# An antibody against an L7Ae-family protein, substitution by substitution

Let's begin with a proline. It sat on a loop of our target, a ribosomal protein of the L7Ae/L30e/S12e/Gadd45 family from Eubacteriaceae, between a short strand and a helix. The binder was an antibody Fv, numbered sequentially along each chain. Every structure and outcome here came from computation, and none from experiment.

The target: MVEKEMNRETLKLVVVATDTSDRIWAKYERFCKEKGIPALRASTKEELGKAVGKKAAAVAGFKDQNQSDNLVKLYENLKETGGVL

The starting design: VH: EVQLLESGGGVVQPGGSLRLSCAASGFTFSTYGMNWVRQAPGRGLEWVSAISDDGSSTYYADSVKGRFTISRDNSKNTLYLQMNSLRAEDTAVYYCAKEGLQITGPGRLGSLSYWGQGTLVTVSS VL: DIVMTQSPLSLPVTPGEPASISCRSSQSLLYNNSFNYLDWYLQKPGQSPQLLIYLASFRASGVPDRFSGSGSGTDFTLKISRVEAEDVGVYYCMQSLQSPPTFGQGTRLEIK

Here is the predicted structure of the unmutated complex.
Amino acid sequence: MVEKEMNRETLKLVVVATDTSDRIWAKYERFCKEKGIPALRASTKEELGKAVGKKAAAVAGFKDQNQSDNLVKLYENLKETGGVL
Amino acid sequence: EVQLLESGGGVVQPGGSLRLSCAASGFTFSTYGMNWVRQAPGRGLEWVSAISDDGSSTYYADSVKGRFTISRDNSKNTLYLQMNSLRAEDTAVYYCAKEGLQITGPGRLGSLSYWGQGTLVTVSS
Amino acid sequence: DIVMTQSPLSLPVTPGEPASISCRSSQSLLYNNSFNYLDWYLQKPGQSPQLLIYLASFRASGVPDRFSGSGSGTDFTLKISRVEAEDVGVYYCMQSLQSPPTFGQGTRLEIK
Repeated sequence: MVEKEMNRETLKLVVVATDTSDRIWAKYERFCKEKGIPALRASTKEELGKAVGKKAAAVAGFKDQNQSDNLVKLYENLKETGGVL
Repeated sequence: EVQLLESGGGVVQPGGSLRLSCAASGFTFSTYGMNWVRQAPGRGLEWVSAISDDGSSTYYADSVKGRFTISRDNSKNTLYLQMNSLRAEDTAVYYCAKEGLQITGPGRLGSLSYWGQGTLVTVSS
Repeated sequence: DIVMTQSPLSLPVTPGEPASISCRSSQSLLYNNSFNYLDWYLQKPGQSPQLLIYLASFRASGVPDRFSGSGSGTDFTLKISRVEAEDVGVYYCMQSLQSPPTFGQGTRLEIK
């Protein structure tokens, strides 16, 4: 599904859920680099699925730049906030 | 709170060696790439080296390639820089820096979201 | 290597007034018409650098909203809407599109 959209060269960002295997991440990181698409490992399958209108998604592609910008900002803040006491 | 604490700097003669360490806390060390950046006295910033989160990929500035080795021990939350064949132009404060969000591009390097206080390396005869 | 050029190199500012710092790259930093791989860092006197802006326009955590980044391709700007005394220091842009990452030469902001 996402692989078909990557071949169309319309994606601004690909997000791979953190609760997927490292093998899945490595696969999509490579595909995205070959196609020149920014890739981000963030979110969960459940949260990512909700963002694309599904129960869950291991990987999602986003065509809209404003949405992609908002996702980057959101996930950077979540990953970088506070940390551990 | 993210904390990065460099150590191992000092005075060494040309041709000598030093090993820098960076102790990390306040974040999950094993999930972030790490970098060394240096600043010669009175000068700007120069990137030195980077290492991926699992240690599988390492990157070096041409000026240090073959002389410096970056490594990490994720079980000890520690980043290292082994510096061999030191030259006067290596004199600088060396900063350890944590990458932030890893949005991949052709360079495979991230923004440097947190920096340590630095450790001074002086190479002089 | 991508060369990063900042201007001005020295920027005296009256407190409460705006400031603007320019950064130009020798190659476009825009990847896939999606993101510009350009950061801004501030090094306050006697301190290590701190991240202000990443991907050209995204404010890092804890950075006041008086700081903003803009630009795309080869021309980028950092703006401070109202300079405060705590903003003094040296500002660096850095590209992270290609290895090696490279910094501009720095812009020293001072209160006049």

That proline was Pro38, and the light chain's CDR-L1 gathered around it. The heavy chain's CDR-H3 reached the target's strand at Ala39 and Leu40, and both chains met the helix carrying Val72 and Glu76. Each step modified the working design, meaning the best one so far, and was compared with it.

## Step 1. Heavy-chain Y32Q/G100H

Heavy-chain Tyr32, in CDR-H1, lay against the target's Lys79 and hydrogen-bonded to its backbone, while Gly100, in CDR-H3, grazed Glu76. With both substitutions included, the binder was predicted to outbind the starting design, and it became the working design.

Heavy-chain Gln32 made no lasting contact, but His100 hydrogen-bonded to the target's Glu76. Light-chain Tyr54 and Ser61 also bonded to that glutamate, as heavy-chain Leu101 let go of it. Better pairing of the acid may have helped, though neither substitution was tested alone.

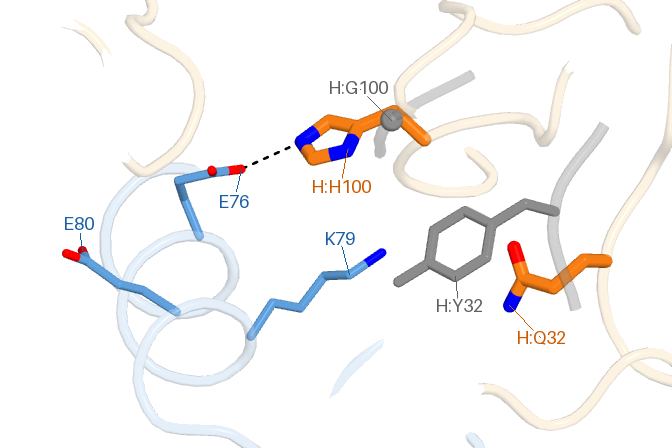
Heavy-chain G100H and Y32Q near the target's Glu76, Lys79 and Glu80, with old side chains gray, new ones orange and target residues blue. Only one of the repeated predictions is pictured each time, with dashes for its possible hydrogen bonds; the text counts only contacts that most of the models share.

## Step 2. Heavy-chain Q102R, light-chain F58I

Heavy-chain Gln102 rested on the target's Trp25 and Arg41, and light-chain Phe58, in CDR-L2, covered Asp69, Val72 and Lys73. Making these substitutions would probably have compromised binding severely, so we kept the working design.

No reliable complex emerged. Losing a broad ring against the helix was one possible cause, but the pair could not be separated.

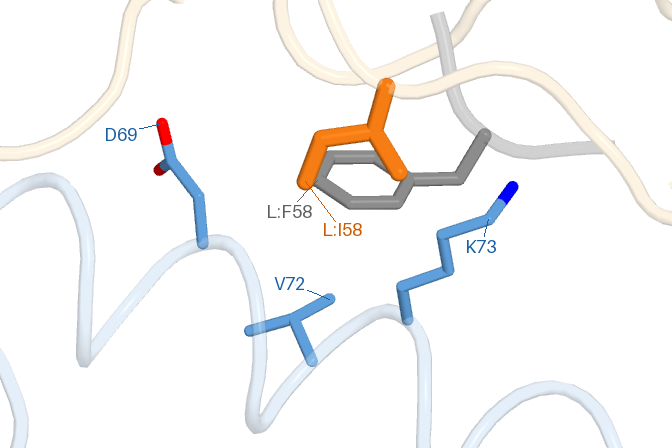
Light-chain F58I beside the target's Asp69, Val72 and Lys73.

## Step 3. Heavy-chain I103V, light-chain Y31M/Y54K

Heavy-chain Ile103 touched the target's Leu40. Light-chain Tyr31 lay over Gly36 and Pro38, and framework Tyr54 met Val72 and Glu76. Next to the working design, this variant was predicted to bind far worse, and it was dropped.

Its position on the target was uncertain. Removing two rings and shortening a hydrophobic side chain plausibly cost too much packing.

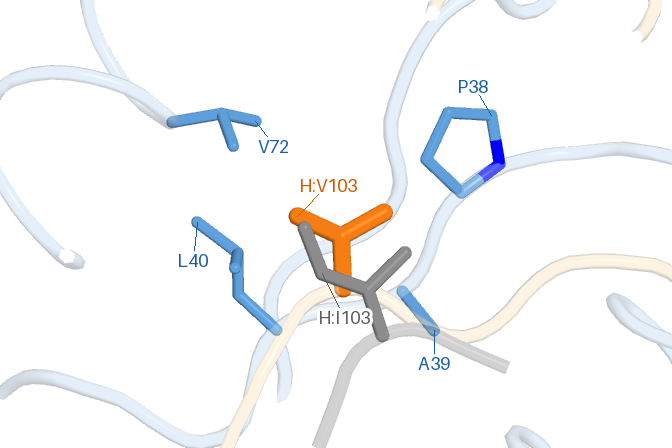
Heavy-chain I103V with the target's Pro38, Ala39, Leu40 and Val72.

## Step 4. Light-chain N32S

Light-chain Asn32, in CDR-L1, contacted the target's Gly36 and Pro38 and hydrogen-bonded to the Gly36 backbone. We flagged N32S as probably far looser than the working design, which stayed.

No convincing pose was found. Serine is small and polar, a mild replacement on paper, and the contacts alone did not explain so large an effect.

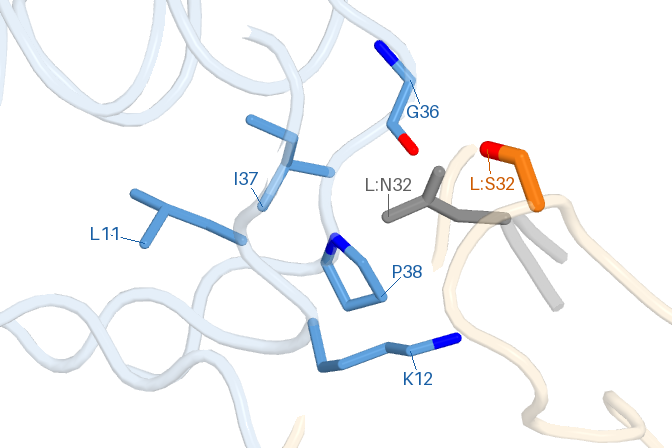
Light-chain N32S laid onto the earlier pose, near the target's Lys12, Gly36, Ile37 and Pro38.

## Step 5. Heavy-chain I103Y, light-chain F58I

We returned to heavy-chain Ile103, on the target's Leu40, and light-chain Phe58, on Asp69, Val72 and Lys73. As long as it carried this pair, the binder was expected to underperform the working design, so the pair was discarded.

Heavy-chain Tyr103 moved onto the target's Pro38 and made a backbone hydrogen bond with Ala39. Light-chain Ile58 kept Val72 and Lys73 but traded Asp69 for Glu76. Both substitutions changed side-chain shape, and either might have loosened the fit.

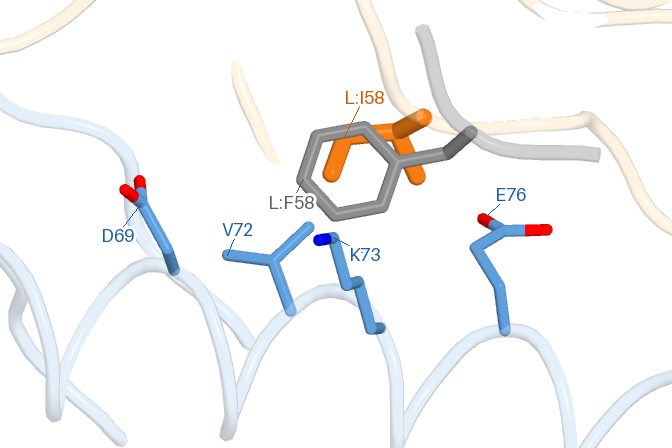
Light-chain F58I against the target's Asp69, Val72, Lys73 and Glu76.

## Step 6. Heavy-chain P106N, light-chain S34A/F58N

Heavy-chain Pro106 brushed the target's Lys33. Light-chain Ser34 touched Pro38 and hydrogen-bonded to Lys12 and Gln65, while Phe58 covered the helix around Val72. Had these substitutions been adopted, binding would probably have suffered greatly, and we left them behind.

The variant could not be placed reliably. A freer loop, a missing hydroxyl or a polar amide against valine could each have contributed.

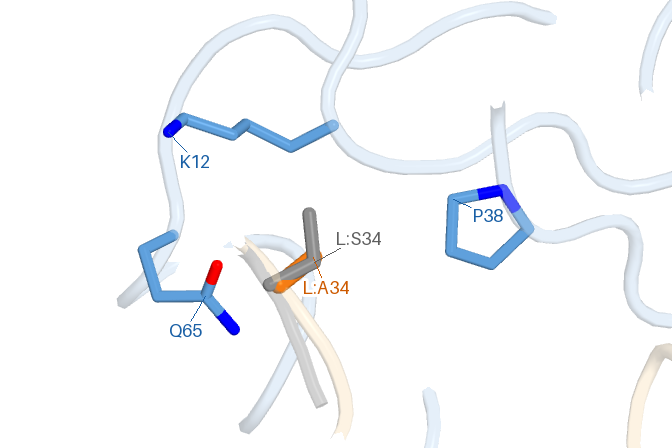
Light-chain S34A laid onto the earlier pose, with the target's Lys12, Pro38 and Gln65.

## Step 7. Heavy-chain T104P, light-chain S61N

Heavy-chain Thr104 touched the target's Glu29 and paired backbone to backbone with Ala39. Light-chain Ser61 hydrogen-bonded to Glu76. Beside the working design, the variant bound far worse in the prediction and was set aside.

There was no trustworthy pose. Proline lacks a backbone NH and restricts the chain, so it may have broken the strand pairing, although S61N could have shared the blame.

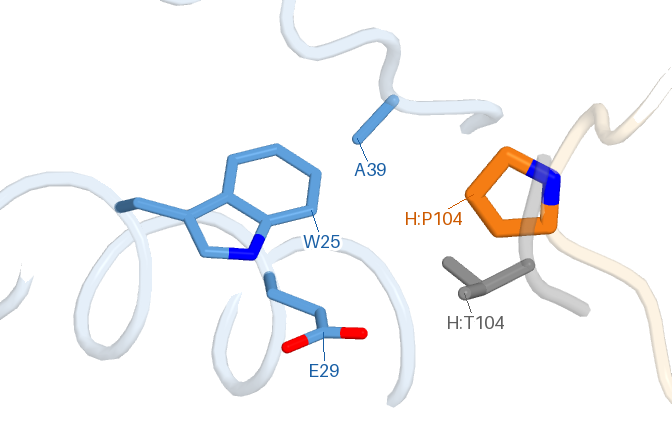
Heavy-chain T104P near the target's Trp25, Glu29 and Ala39.

## Step 8. Light-chain N32S/N33G/F35L

Within CDR-L1, Asn32 met the target's Gly36 and Pro38, Asn33 bonded through its backbone to Lys12, and Phe35 spanned Pro38, Ser68 and Val72. We marked this trio as probably much looser than the working design and did not keep it.

The complex was again uncertain. N32S had done as much alone, so we learned little about its companions.

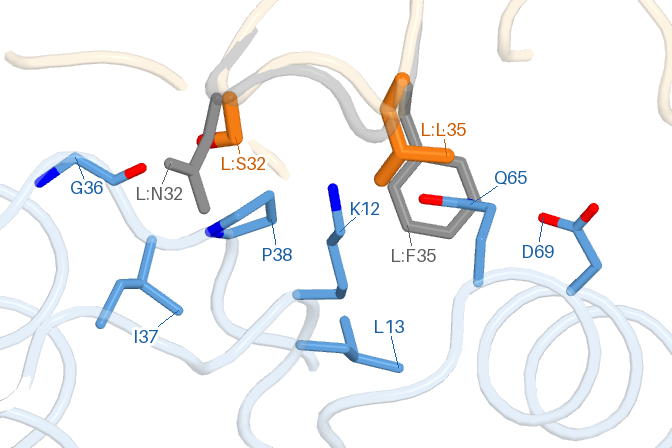
Light-chain N32S and F35L laid onto the earlier pose, near the target's Lys12, Gly36, Pro38 and Asp69.

## Step 9. Light-chain S34A

Light-chain Ser34 lay on the target's Pro38, bonding to the Lys12 backbone and, through its own backbone, to Gln65. With alanine there, the binder was predicted to fall far short of the working design, and serine stayed.

No dependable pose remained. Alanine removes only the hydroxyl, which suggested that the bond to the target's Lys12 helped to seat the loop. This loss could also have accounted for step 6.

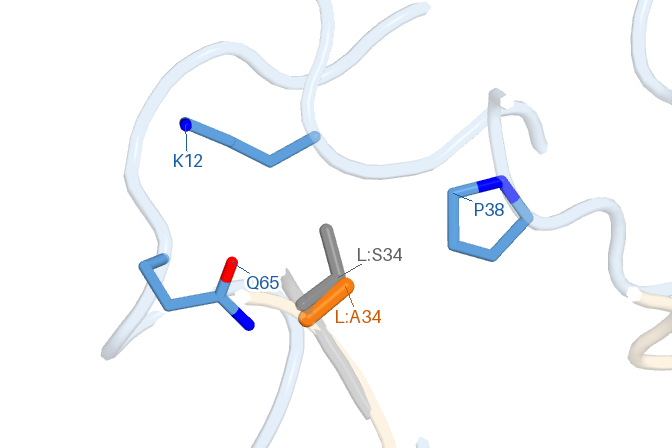
Light-chain S34A beside the target's Lys12, Pro38 and Gln65.

## Step 10. Light-chain N32G

Light-chain Asn32 still held the target's Gly36 and Pro38. Replacing it with glycine would probably improve binding, the prediction said, and this became the working design.

Light-chain Gly32 only skimmed those residues. Heavy-chain His100 now hydrogen-bonded to the target's Glu80, and Ile103 shifted from Leu40 to Leu13, while a little packing was lost elsewhere. The asparagine's hydrogen bond was apparently dispensable. Glycine and asparagine both adopt backbone turns that serine finds harder, so loop shape may explain all three results.

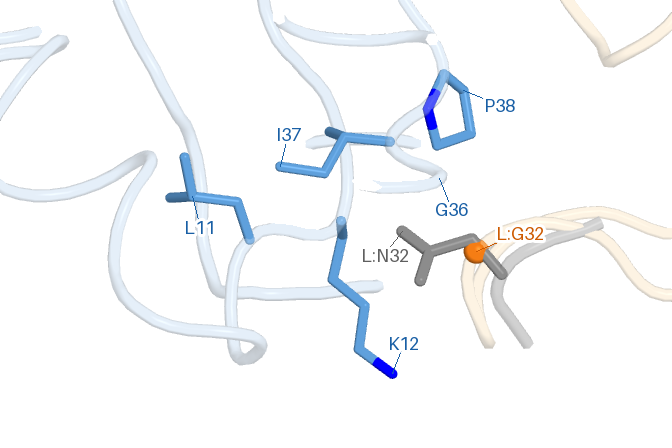
Light-chain N32G near the target's Lys12, Gly36, Ile37 and Pro38.

## Step 11. Heavy-chain H100G/Q102R, light-chain A60F

Heavy-chain His100 lay on the target's Glu76 and Glu80, bonding to the latter, and Gln102 grazed Ala39, Leu40 and Lys79. Light-chain Ala60, in CDR-L2, had no steady partner. Next to the working design, this variant was predicted to bind better, and it took over.

Light-chain Phe60 settled on the target's Glu80. Heavy-chain Gly100 and Arg102 made only glancing contact, but Leu101 regained its backbone bond to Glu76 and reached Lys79. The added ring and the reseated leucine were both plausible reasons. Q102R was at least tolerable here, despite step 2.

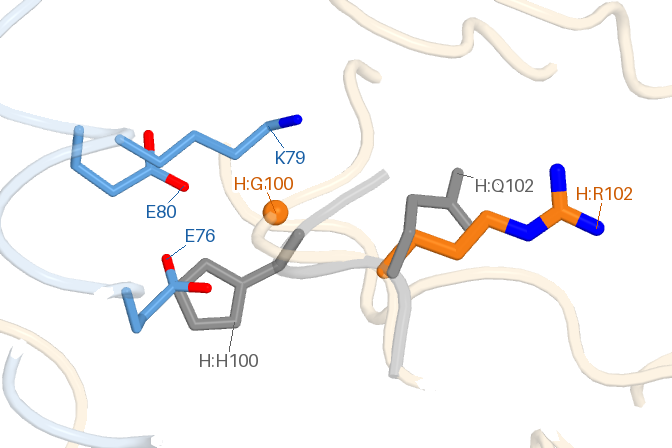
Heavy-chain H100G and Q102R with the target's Glu76, Lys79 and Glu80.

## Step 12. Light-chain F35L

Light-chain Phe35 bridged the target's Pro38 and the helix residues Ser68, Asp69 and Val72. F35L was flagged as probably looser than the working design, so phenylalanine remained.

Light-chain Leu35 held only Pro38. Heavy-chain Ile103 replaced Leu101 on the target's Val72, and light-chain Tyr31 picked up Ile37. Leucine, though hydrophobic, seemed too small to bridge loop and helix.

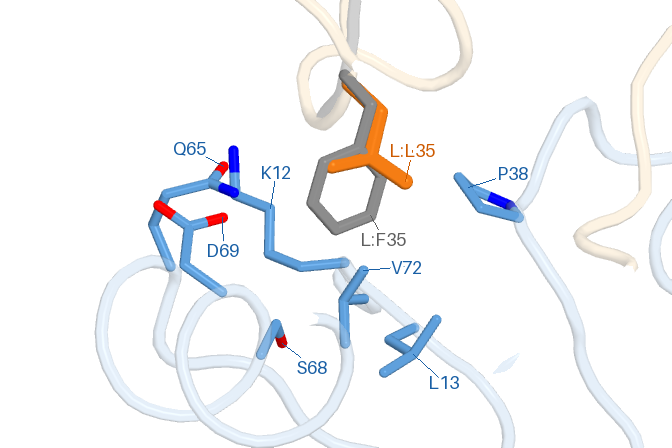
Light-chain F35L among the target's Pro38, Ser68, Asp69 and Val72.

## Step 13. Heavy-chain T104H, light-chain Y31E/F60W

Heavy-chain Thr104 touched the target's Trp25 and hydrogen-bonded to Ala39. Light-chain Tyr31 covered Gly36 and Pro38, and Phe60 rested on Glu80. With these substitutions included, the binder was expected to trail the working design badly, and it was rejected.

No clear binding mode appeared. A charge against proline, or extra bulk at either other position, might have been responsible.

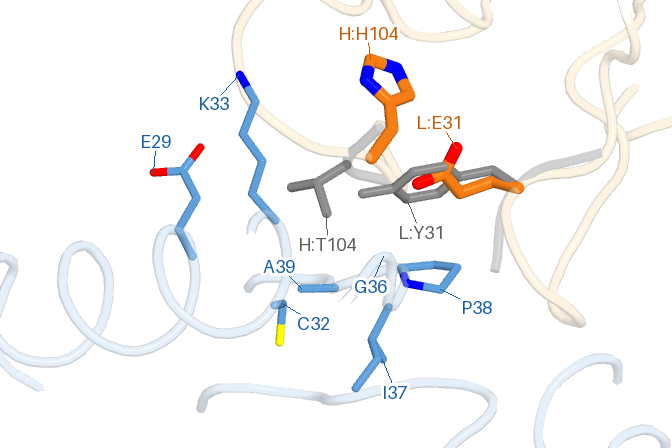
Heavy-chain T104H and light-chain Y31E laid onto the earlier pose, near the target's Glu29, Gly36, Pro38 and Ala39.

## Step 14. Light-chain F35I

Light-chain Phe35 still spanned the target's Pro38, Ser68, Asp69 and Val72. An isoleucine there would probably have weakened binding sharply, so the working design stood.

Like leucine, light-chain Ile35 reached only Pro38, and heavy-chain Ile103 moved onto the target's Val72. The lost bridge was again the likely cause. Branching near the backbone may have added strain, though the contacts did not explain the steeper fall.

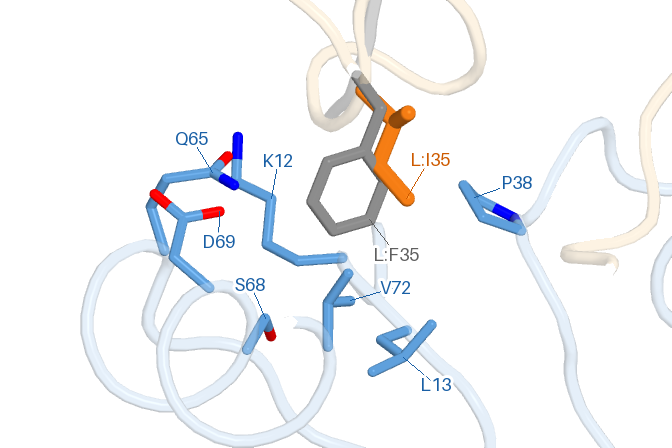
Light-chain F35I among the target's Pro38, Ser68, Asp69 and Val72.

## Step 15. Heavy-chain G100K

Heavy-chain Gly100 sat lightly against the target's Glu76, Lys79 and Glu80. Compared with the working design, the lysine variant was predicted to bind far worse and was not kept.

Heavy-chain Lys100 formed salt bridges with both glutamates. However, heavy-chain Gln32 lost the target's Lys79, and Leu101 lost Val72 and its backbone bond to Glu76. Histidine had accompanied the same Leu101 losses in step 1, within an overall predicted gain. A side chain here seemed to displace its neighbor, and lysine's exposed salt bridges apparently did not repay that cost.

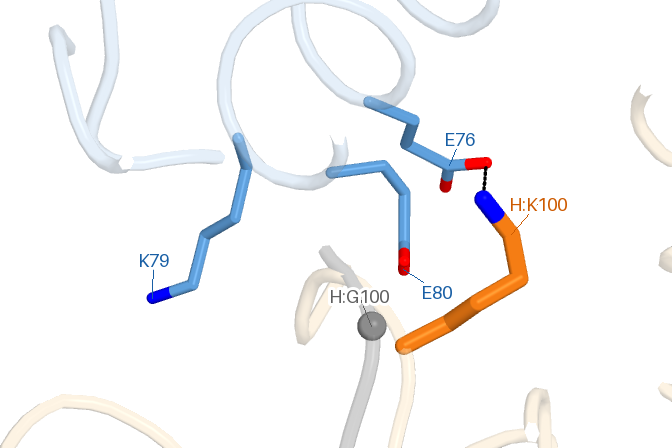
Heavy-chain G100K beside the target's Glu76, Lys79 and Glu80.

## What this target wanted

The best design came from step 11, carrying heavy-chain Y32Q/Q102R and light-chain N32G/A60F. It had a confidently modelled interface and was predicted to bind far better than the start.

The final design: VH: EVQLLESGGGVVQPGGSLRLSCAASGFTFSTQGMNWVRQAPGRGLEWVSAISDDGSSTYYADSVKGRFTISRDNSKNTLYLQMNSLRAEDTAVYYCAKEGLRITGPGRLGSLSYWGQGTLVTVSS VL: DIVMTQSPLSLPVTPGEPASISCRSSQSLLYGNSFNYLDWYLQKPGQSPQLLIYLASFRFSGVPDRFSGSGSGTDFTLKISRVEAEDVGVYYCMQSLQSPPTFGQGTRLEIK

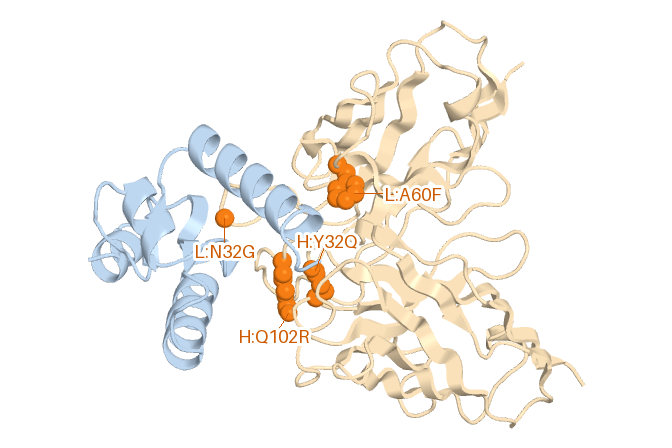
The final complex, with the target pale blue, the binder pale orange and side chains that differ from the start as orange spheres.

Around the target's Pro38, the predictions favored light-chain glycine at 32, a hydroxyl at 34 for the Lys12 backbone, and an aromatic ring at 35 reaching across to Val72. Single substitutions supported each of these.

The remaining preferences rested on contacts and combined changes. Heavy-chain Leu101 and Ile103 supplied hydrophobic packing, and Thr104 paired with the target's Ala39 backbone. Light-chain rings at 31, 54, 58 and 60 covered the target's loop and helix, while heavy-chain Lys98 and Ser113 answered Glu80.

The predictions argued against light-chain serine at 32, alanine at 34, and leucine or isoleucine at 35. They also disfavored lysine at heavy-chain 100, where attractive salt bridges came at the expense of the neighboring fit.